Designing a minibinder for Required for respiratory growth protein 7

The surface this binder covers is made of exposed strands, neighboring helices and a long loop whose backbone is open to pairing. It belongs to the mitochondrial Required for respiratory growth protein 7 from Mycosphaerellales, and the sequence shown may be one domain of it. The binder has 64 residues. All structures and binding effects here are model predictions, and experiments might show otherwise.

Target sequence: MAMPDQVDQTCIYYDKYHAAVKREAEENHRAPRVALLQSSLNHHDLASFLEHASRTKLKTTTSVYKGTHYEYTAAEALKTYNFDLRRIGRSNDLGIDLLGIWRLPQEPRELKVLIQCKMSKPSPSMVRELEGAYVGAPAGWRGNDVMGMLISVHPTTAGVRESMQRSRLPLCFAQITATGEVLQFLWNSAAKETRLTGMSATTIYDAAGAKFGDNNDAN

Starting binder: MKLRAKKLIQFDFNEDGSPWLYAYFKGQEIEVSEVEEVDENKLKLRFKLLDKEVTAYVKKEDVE

Computed backbone of the complex, before any changes:
């Protein structure tokens, strides 16, 4: 029973339940009787959310409806890019909307991601909010394999990028439309240097043909 | 003109002295203004990245 931190229950709960399900299945491999614990009794993806909303006649104009819909839309959109995400209920105000695993394309490794979703225009204050959520993340989600992510319906701005670059935390920005189209993906310097080390990147040149970036091979 | 990424392509660019990675995932399109074959395996692309005109060299096999 000695859980180390009650504010971290959602992520510990998630990891603990997956481990328990695996252990119980291994003990009862011929007739598994493991009750799978759901993160939400009413919905867990876009389709089940829409069914729930229709059945309970939720107003589609509320910020709660729109926010929940967008979070599931973003999770589904990112699934095609090797993300495996779950929406977090708001039972303990962790400031995290989605969390899960990003299995890096063309690489035999994965990263943990902590995600905030915003339907409004992104702002520098949202970057600070994401930093707070990252630092306050549950146990097991504070290691050297974790990245924070801000998702918005709107494109990034110079102010947001400036705020992200000032951060020492590994952060990503993504633009995902309300219909699930991914338009922008950017990683800040900390993410590039500490999480995406060893992944190949293509050098960009300016209009005059000079190299952009600090990684210039003098040869 | 549009080229579609056949795999994750990351562009390493600098903005005001700060390096970034800008990614195109498999299936996403890059809106290019110029495409030039520079050898049998590489294309030279001219496009805009966050309102800056840039040039990049990509493998032919990585786009379509």
């Amino acid at each position: 029973m000695a859980m180390p931190d009650q504010v971290d229950q959602t992520c510990i709960y998630y990891d603990k339940y997956h481990a328990a399900v695996k252990r119980e299945a291994e003990e009862n491999h011929r007739a598994p009787r493991v009750a799978l614990l759901q993160s939400s009794l009413n919905h867990h993806d876009l389709a089940s959310f829409l069914e729930h909303a229709s059945r309970t006649k939720l107003k589609t104009t509320t910020s709660v409806y729109k926010g929940t819909h967008y979070e599931y839309t973003a999770a589904e959109a990112l699934k095609t890019y090797n993300f495996d995400l779950r929406r977090i209920g708001r039972s303990n105000d962790l400031g995290i909307d989605l969390l899960g695993i990003w299995r890096l394309p063309q690489e035999p490794r994965e990263l943990k991601v902590l995600i905030q979703c915003k339907m409004s225009k992104p702002s520098p204050s949202m970057v600070r909010e994401l930093e707070g959520a990252y630092v306050g993340a549950p146990a097991g989600w504070r290691g050297n394999d974790v990245m924070g992510m801000l998702i918005s319906v709107h494109p990034t701005t110079a102010g947001v990028r400036e705020s992200m670059q000032r951060s020492r935390l590994p952060l990503c920005f993504a633009q995902i439309t309300a219909t699930g189209e991914v338009l922008q993906f950017l990683w800040n310097s900390a993410a590039k240097e500490t999480r995406l080390t060893g992944m190949s990147a293509t050098t960009i040149y300016d209009a005059a043909g000079a190299k952009f970036g600090d990684n210039n091979d003098a040869n | 003109m549009k080229l579609r990424a056949k795999k994750l392509i990351q562009f390493d660019f600098n903005e005001d002295g700060s390096p970034w990675l800008y990614a195109y995932f498999k299936g996403q399109e890059i809106e290019v203004s110029e495409v030039e074959e520079v050898d049998e395996n590489k294309l030279k692309l001219r496009f805009k990245l966050l309102d800056k005109e840039v040039t990049a060299y990509v493998k032919k096999e990585d786009v379509e």

Each variant is made from the running best, initially the starting binder, and compared with it. Substitutions always name binder residues.

Q: Binder K7, in a loop, rests against target Q106, and binder S18, in strand 3, against target Q165. What do K7S and S18N do together?

A: The variant is predicted to bind more weakly and is dropped. S7 hardly reaches target Q106, while N18 still meets target Q165 and binder Q10 picks up target M199. Shortening the lysine may be the cost, though the two substitutions cannot be separated.

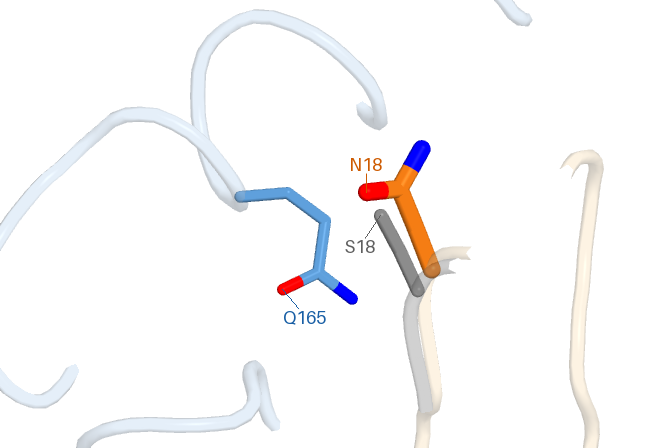
S18N beside target Q165, with the old side chain gray, the new one orange and the target blue. Each close-up shows one of several predicted models, with close polar atoms joined by dashes; the text counts only contacts that most of the models share.

Q: Binder V54, in strand 6, touches target I204 and F212, and binder K7 touches target Q106. How does K7D with V54I fare?

A: Predicted binding is far weaker, so the starting binder stays. D7 only grazes target Q106, and I54 keeps target I204 but loses F212. Binder Q10 again gains target M199. Thinner contact at both substituted sites plausibly outweighs that gain.

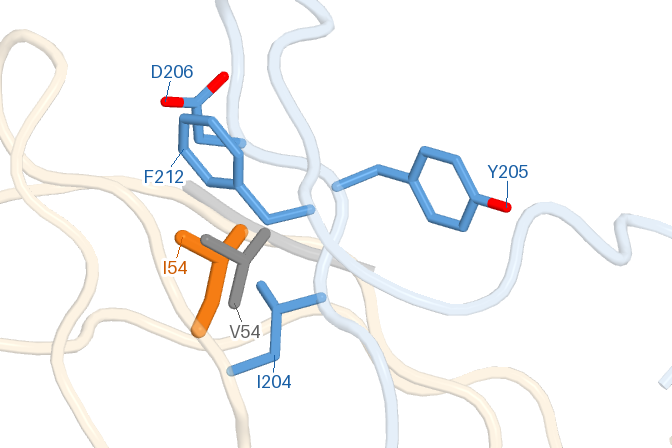
V54I with target I204, Y205 and F212.

Q: Binder T55, in strand 6, lies against target Y205 and shares a backbone hydrogen bond with it. What follows from T55S alone?

A: Predicted binding is about the same, and the substitution is not kept. Serine preserves the backbone bond but gives up the packing, while binder L49 gains target I204. The threonine methyl group appears to matter little.

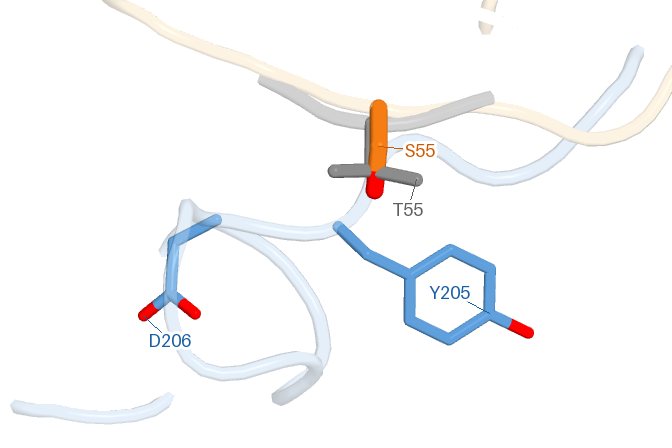
T55S with target Y205 and D206.

Q: Binder I9, in strand 2, has no steady target contact, and binder L50, in a loop, leans on target R161. What is the effect of I9K with L50Q?

A: The variant is predicted to bind far more weakly and is discarded. It cannot be placed reliably on the target, so no new contacts can be read. Trading two hydrophobic side chains for polar ones might disturb the binder's own fold or its fit against target R161.

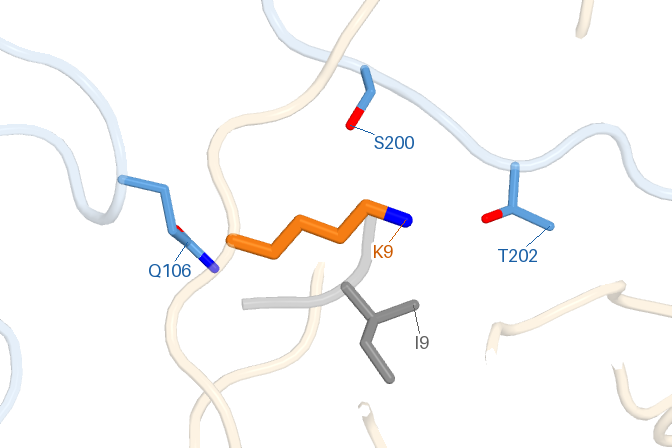
I9K, laid onto the earlier design's pose, with target Q106, S200 and T202.

Q: Binder N14, in strand 2, touches target G213. Binder A23, in strand 3, pairs its backbone with target F185 and touches W187. What happens with N14L and A23L?

A: This pair is predicted to bind more weakly and is left behind. L23 keeps the alanine's contacts and adds packing against target F185, but L14 has no steady partner. Binder K7 also loses target Q106, and binder V54 loses target F212. Position 14 may prefer a polar group, or the bulk at 23 may shift the binder.

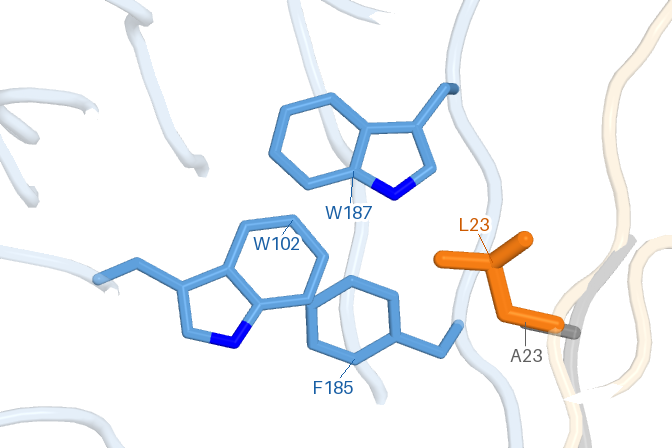
A23L with target W102, F185 and W187.

Q: Binder D12, in strand 2, forms a salt bridge with target K192 and a backbone bond with target T202. What if D12H is combined with K7Y, at the lysine touching target Q106?

A: The model predicts far weaker binding, and the running best stands. H12 contacts target K192, A201 and F212 and pairs with the backbone of T202 and I204, but the salt bridge is gone. Y7 scarcely meets target Q106, binder V54 loses target F212, and binder Q10 gains target M199. The added contacts may be a poor trade for the charge pair, though K7Y could share the blame.

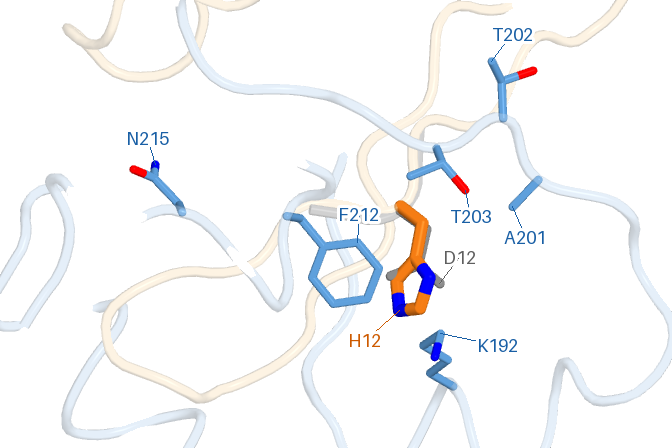
D12H with target K192, A201, T202 and F212.

Q: Binder Q10, in strand 2, hydrogen bonds to the backbone of target S200, touches A201 and pairs its own backbone with T202. What does Q10P do?

A: It is predicted to bind more tightly and becomes the running best. P10 gives up the bond to target S200, keeps the T202 pairing and sits against M199 and A201. Binder L8 gains target M199, and binder F25 gains target W187. Proline often disrupts strands because it lacks an amide hydrogen, but its carbonyl can still accept a bond. Here its ring probably suits the nonpolar patch and may stiffen the backbone.

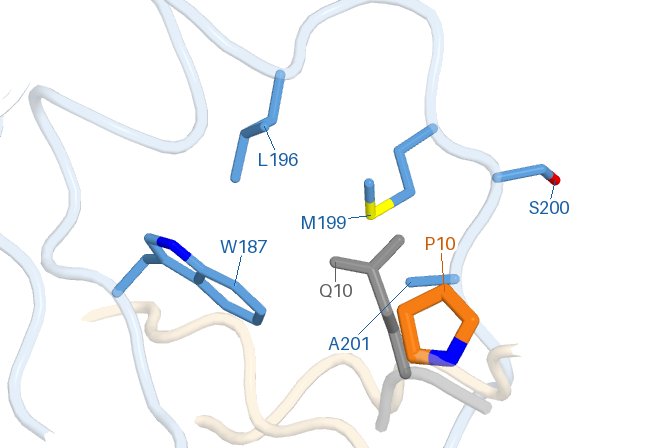
Q10P with target M199, S200 and A201.

Q: Binder E15, in strand 2, forms a salt bridge with target R161. Binder L21, in strand 3, pairs with the backbone of target W187 and touches W187, K192 and L196. How do E15S and L21D fare?

A: Predicted binding is essentially unchanged, and neither is kept. S15 has no steady target contact. D21 loses target L196 but keeps the pairing, adding a hydrogen bond to target W187 and a salt bridge with K192. Several contacts shift elsewhere. One salt bridge may simply make up for the other.

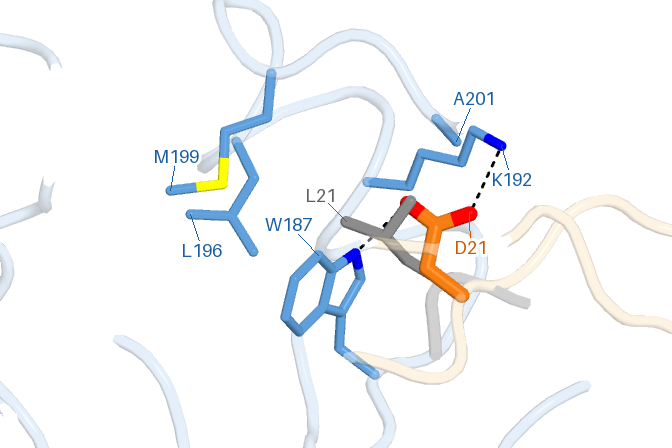
L21D with target W187, K192 and L196.

Q: Binder D12 holds target K192 by charge and T202 by backbone, while binder L50 touches target R161. What comes of D12Y with L50E?

A: The variant is predicted to bind far more weakly and is rejected. Its placement is too uncertain for contacts to explain the result. Tyrosine cannot supply the aspartate's charge, and glutamate is less hydrophobic than leucine, so either could contribute. Putting an acid near an arginine does not guarantee a gain.

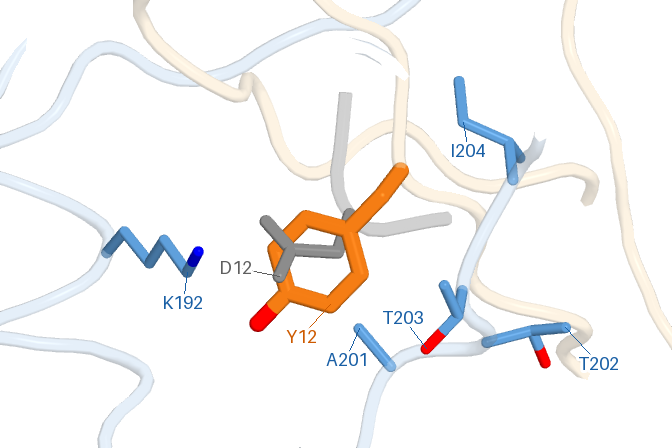
D12Y, laid onto the earlier design's pose, with target K192, T202 and I204.

Q: Binder L8, in a loop, touches target P105 and M199 and makes a backbone hydrogen bond to Q106. Binder W20, in strand 3, spreads over target R161, M164, Q165 and L186 through N188. What do L8M and W20M do?

A: Together they are predicted to bind more tightly, and both carry forward. M8 keeps the leucine's contacts and also reaches target W102 and W187. M20 retains the tryptophan's partners except target M164. Binder S18 gains hydrogen bonding to target Q165, while binder F13 loses target I204. The flexible reach of M8 toward aromatic rings is a plausible cause, but neither substitution is tested alone.

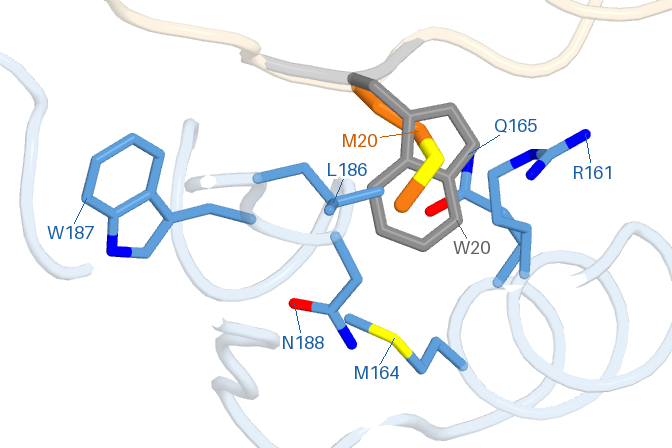
W20M with target R161, M164, Q165 and L186.

Q: Binder D16, in a loop, has no steady target partner, and binder L21 now touches target W187 while pairing with its backbone. What is the effect of D16N with L21Y?

A: Tighter binding is predicted, making this the running best. N16 meets target E162, and Y21 keeps the pairing while covering target W187, N188, K192 and A201. Among other shifts, binder M8 gains target F185 and binder D12 bonds to the backbone of target T203. Removing a negative charge near a glutamate may help, as may the broader ring.

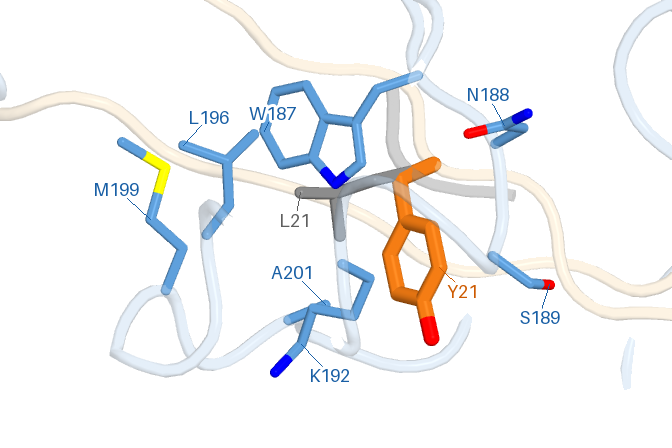
L21Y with target W187, N188, K192 and A201.

Q: Binder Y21 lies across target W187, N188, K192 and A201, and binder T55 pairs with the backbone of target Y205. What happens with Y21F and T55S?

A: The variant is predicted to bind about as tightly as the running best, which is retained. Both positions keep their contacts, suggesting that the ring at 21 matters more than its hydroxyl.

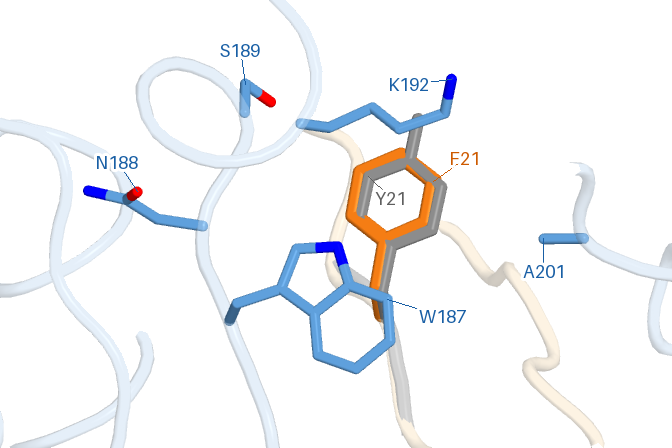
Y21F with target W187, N188, K192 and A201.

Q: Binder M8 contacts target W102, P105, F185, W187 and M199. Binder F25, in another loop, contacts target Y81, V182 and F185. How does M8I with F25W fare?

A: It is predicted to bind more weakly and is set aside. I8 keeps only target M199, and W25 loses target V182. Binder D12 loses its hold on target A201 and T203, although some contacts appear elsewhere. The shorter, branched isoleucine probably lacks methionine's reach, and the larger ring at 25 may also fit less well.

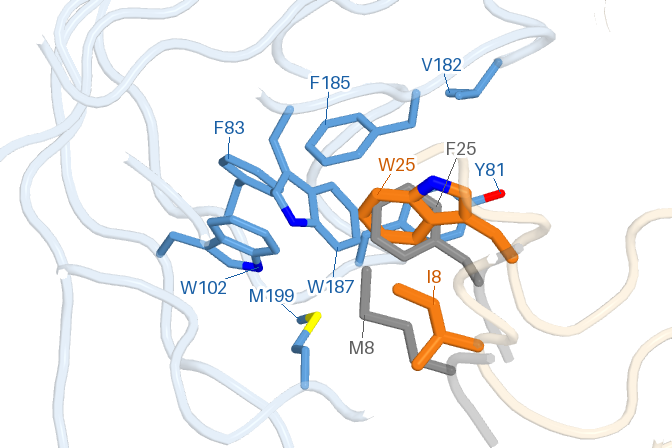
M8I and F25W with target Y81, W102, V182, F185, W187 and M199.

Q: Binder Y57, in strand 6, rests against target Y205. What does Y57I do?

A: Predicted binding stays about level, and the tyrosine remains. I57 leaves target Y205 and only brushes T202, so this aromatic contact seems to contribute little.

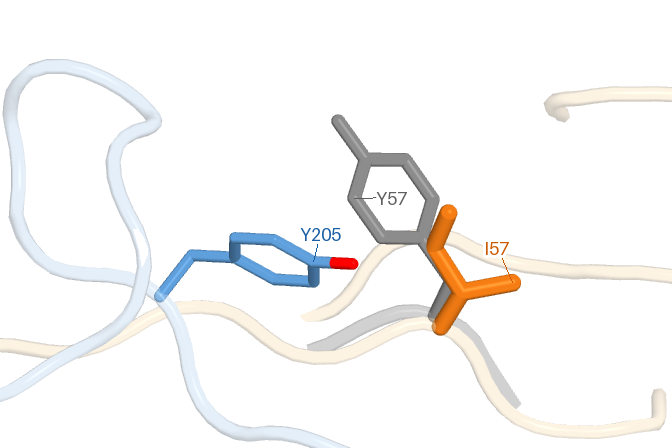
Y57I with target Y205.

Q: In strand 2, binder F13 touches target F212. Binder N14 touches target K211 and G213, pairs with the backbone of F212 and hydrogen bonds to D214. What follows from F13Q with N14D?

A: The pair is predicted to bind far more weakly and is not adopted. Q13 makes only glancing contact with target I204, and D14 touches target F212 without the asparagine's hydrogen bonds. Other losses include binder D12's salt bridge to target K211. Aspartate's side chain cannot donate a hydrogen bond and may be repelled by target D214, while losing the ring at 13 could loosen the same target loop.

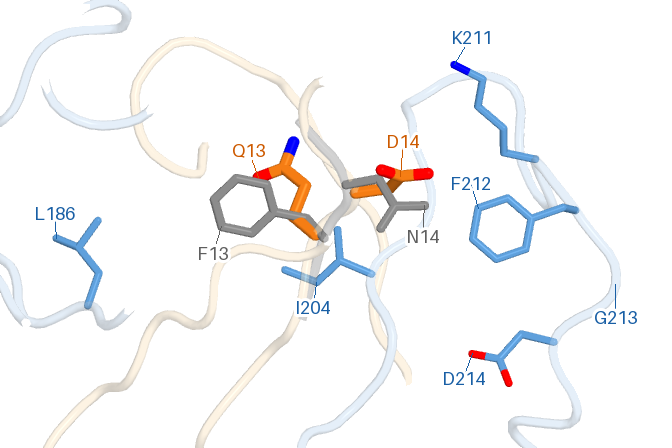
F13Q and N14D with target I204, K211, F212, G213 and D214.

The best design overall carries L8M, Q10P, D16N, W20M and L21Y. It is predicted to bind far more tightly than the starting binder, and its interface is modelled with confidence.

Final binder: MKLRAKKMIPFDFNENGSPMYYAYFKGQEIEVSEVEEVDENKLKLRFKLLDKEVTAYVKKEDVE

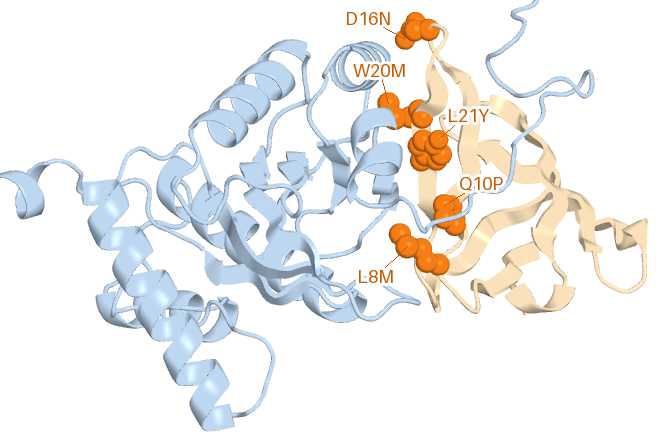
The whole final complex, with the target pale blue, the binder pale orange and side chains that differ from the start as orange spheres.

Against this target, the predictions favor a binder anchored by backbone pairing: strand 2 with target T202, I204 and F212, strand 3 with target F185 and W187, and strand 6 with target Y205. On that frame they favor proline at binder position 10, the only gain traced to a single substitution. With less certainty, they favor a long, flexible hydrophobic side chain at 8 and an aromatic ring at 21, both reaching target W187, accompanied by methionine at 20 and a neutral amide at 16. Binder positions 55 and 57 tolerate serine and isoleucine, respectively.

The predictions also favor keeping the binder's lysine at 7, aspartate at 12 near the target's lysines, phenylalanine at 13 and hydrogen-bonding asparagine at 14. They argue against polar replacements for binder I9 and L50, and against added bulk at binder A23, F25 and V54. Each of these cautions rests on paired substitutions, so it marks a risk whose exact source remains uncertain.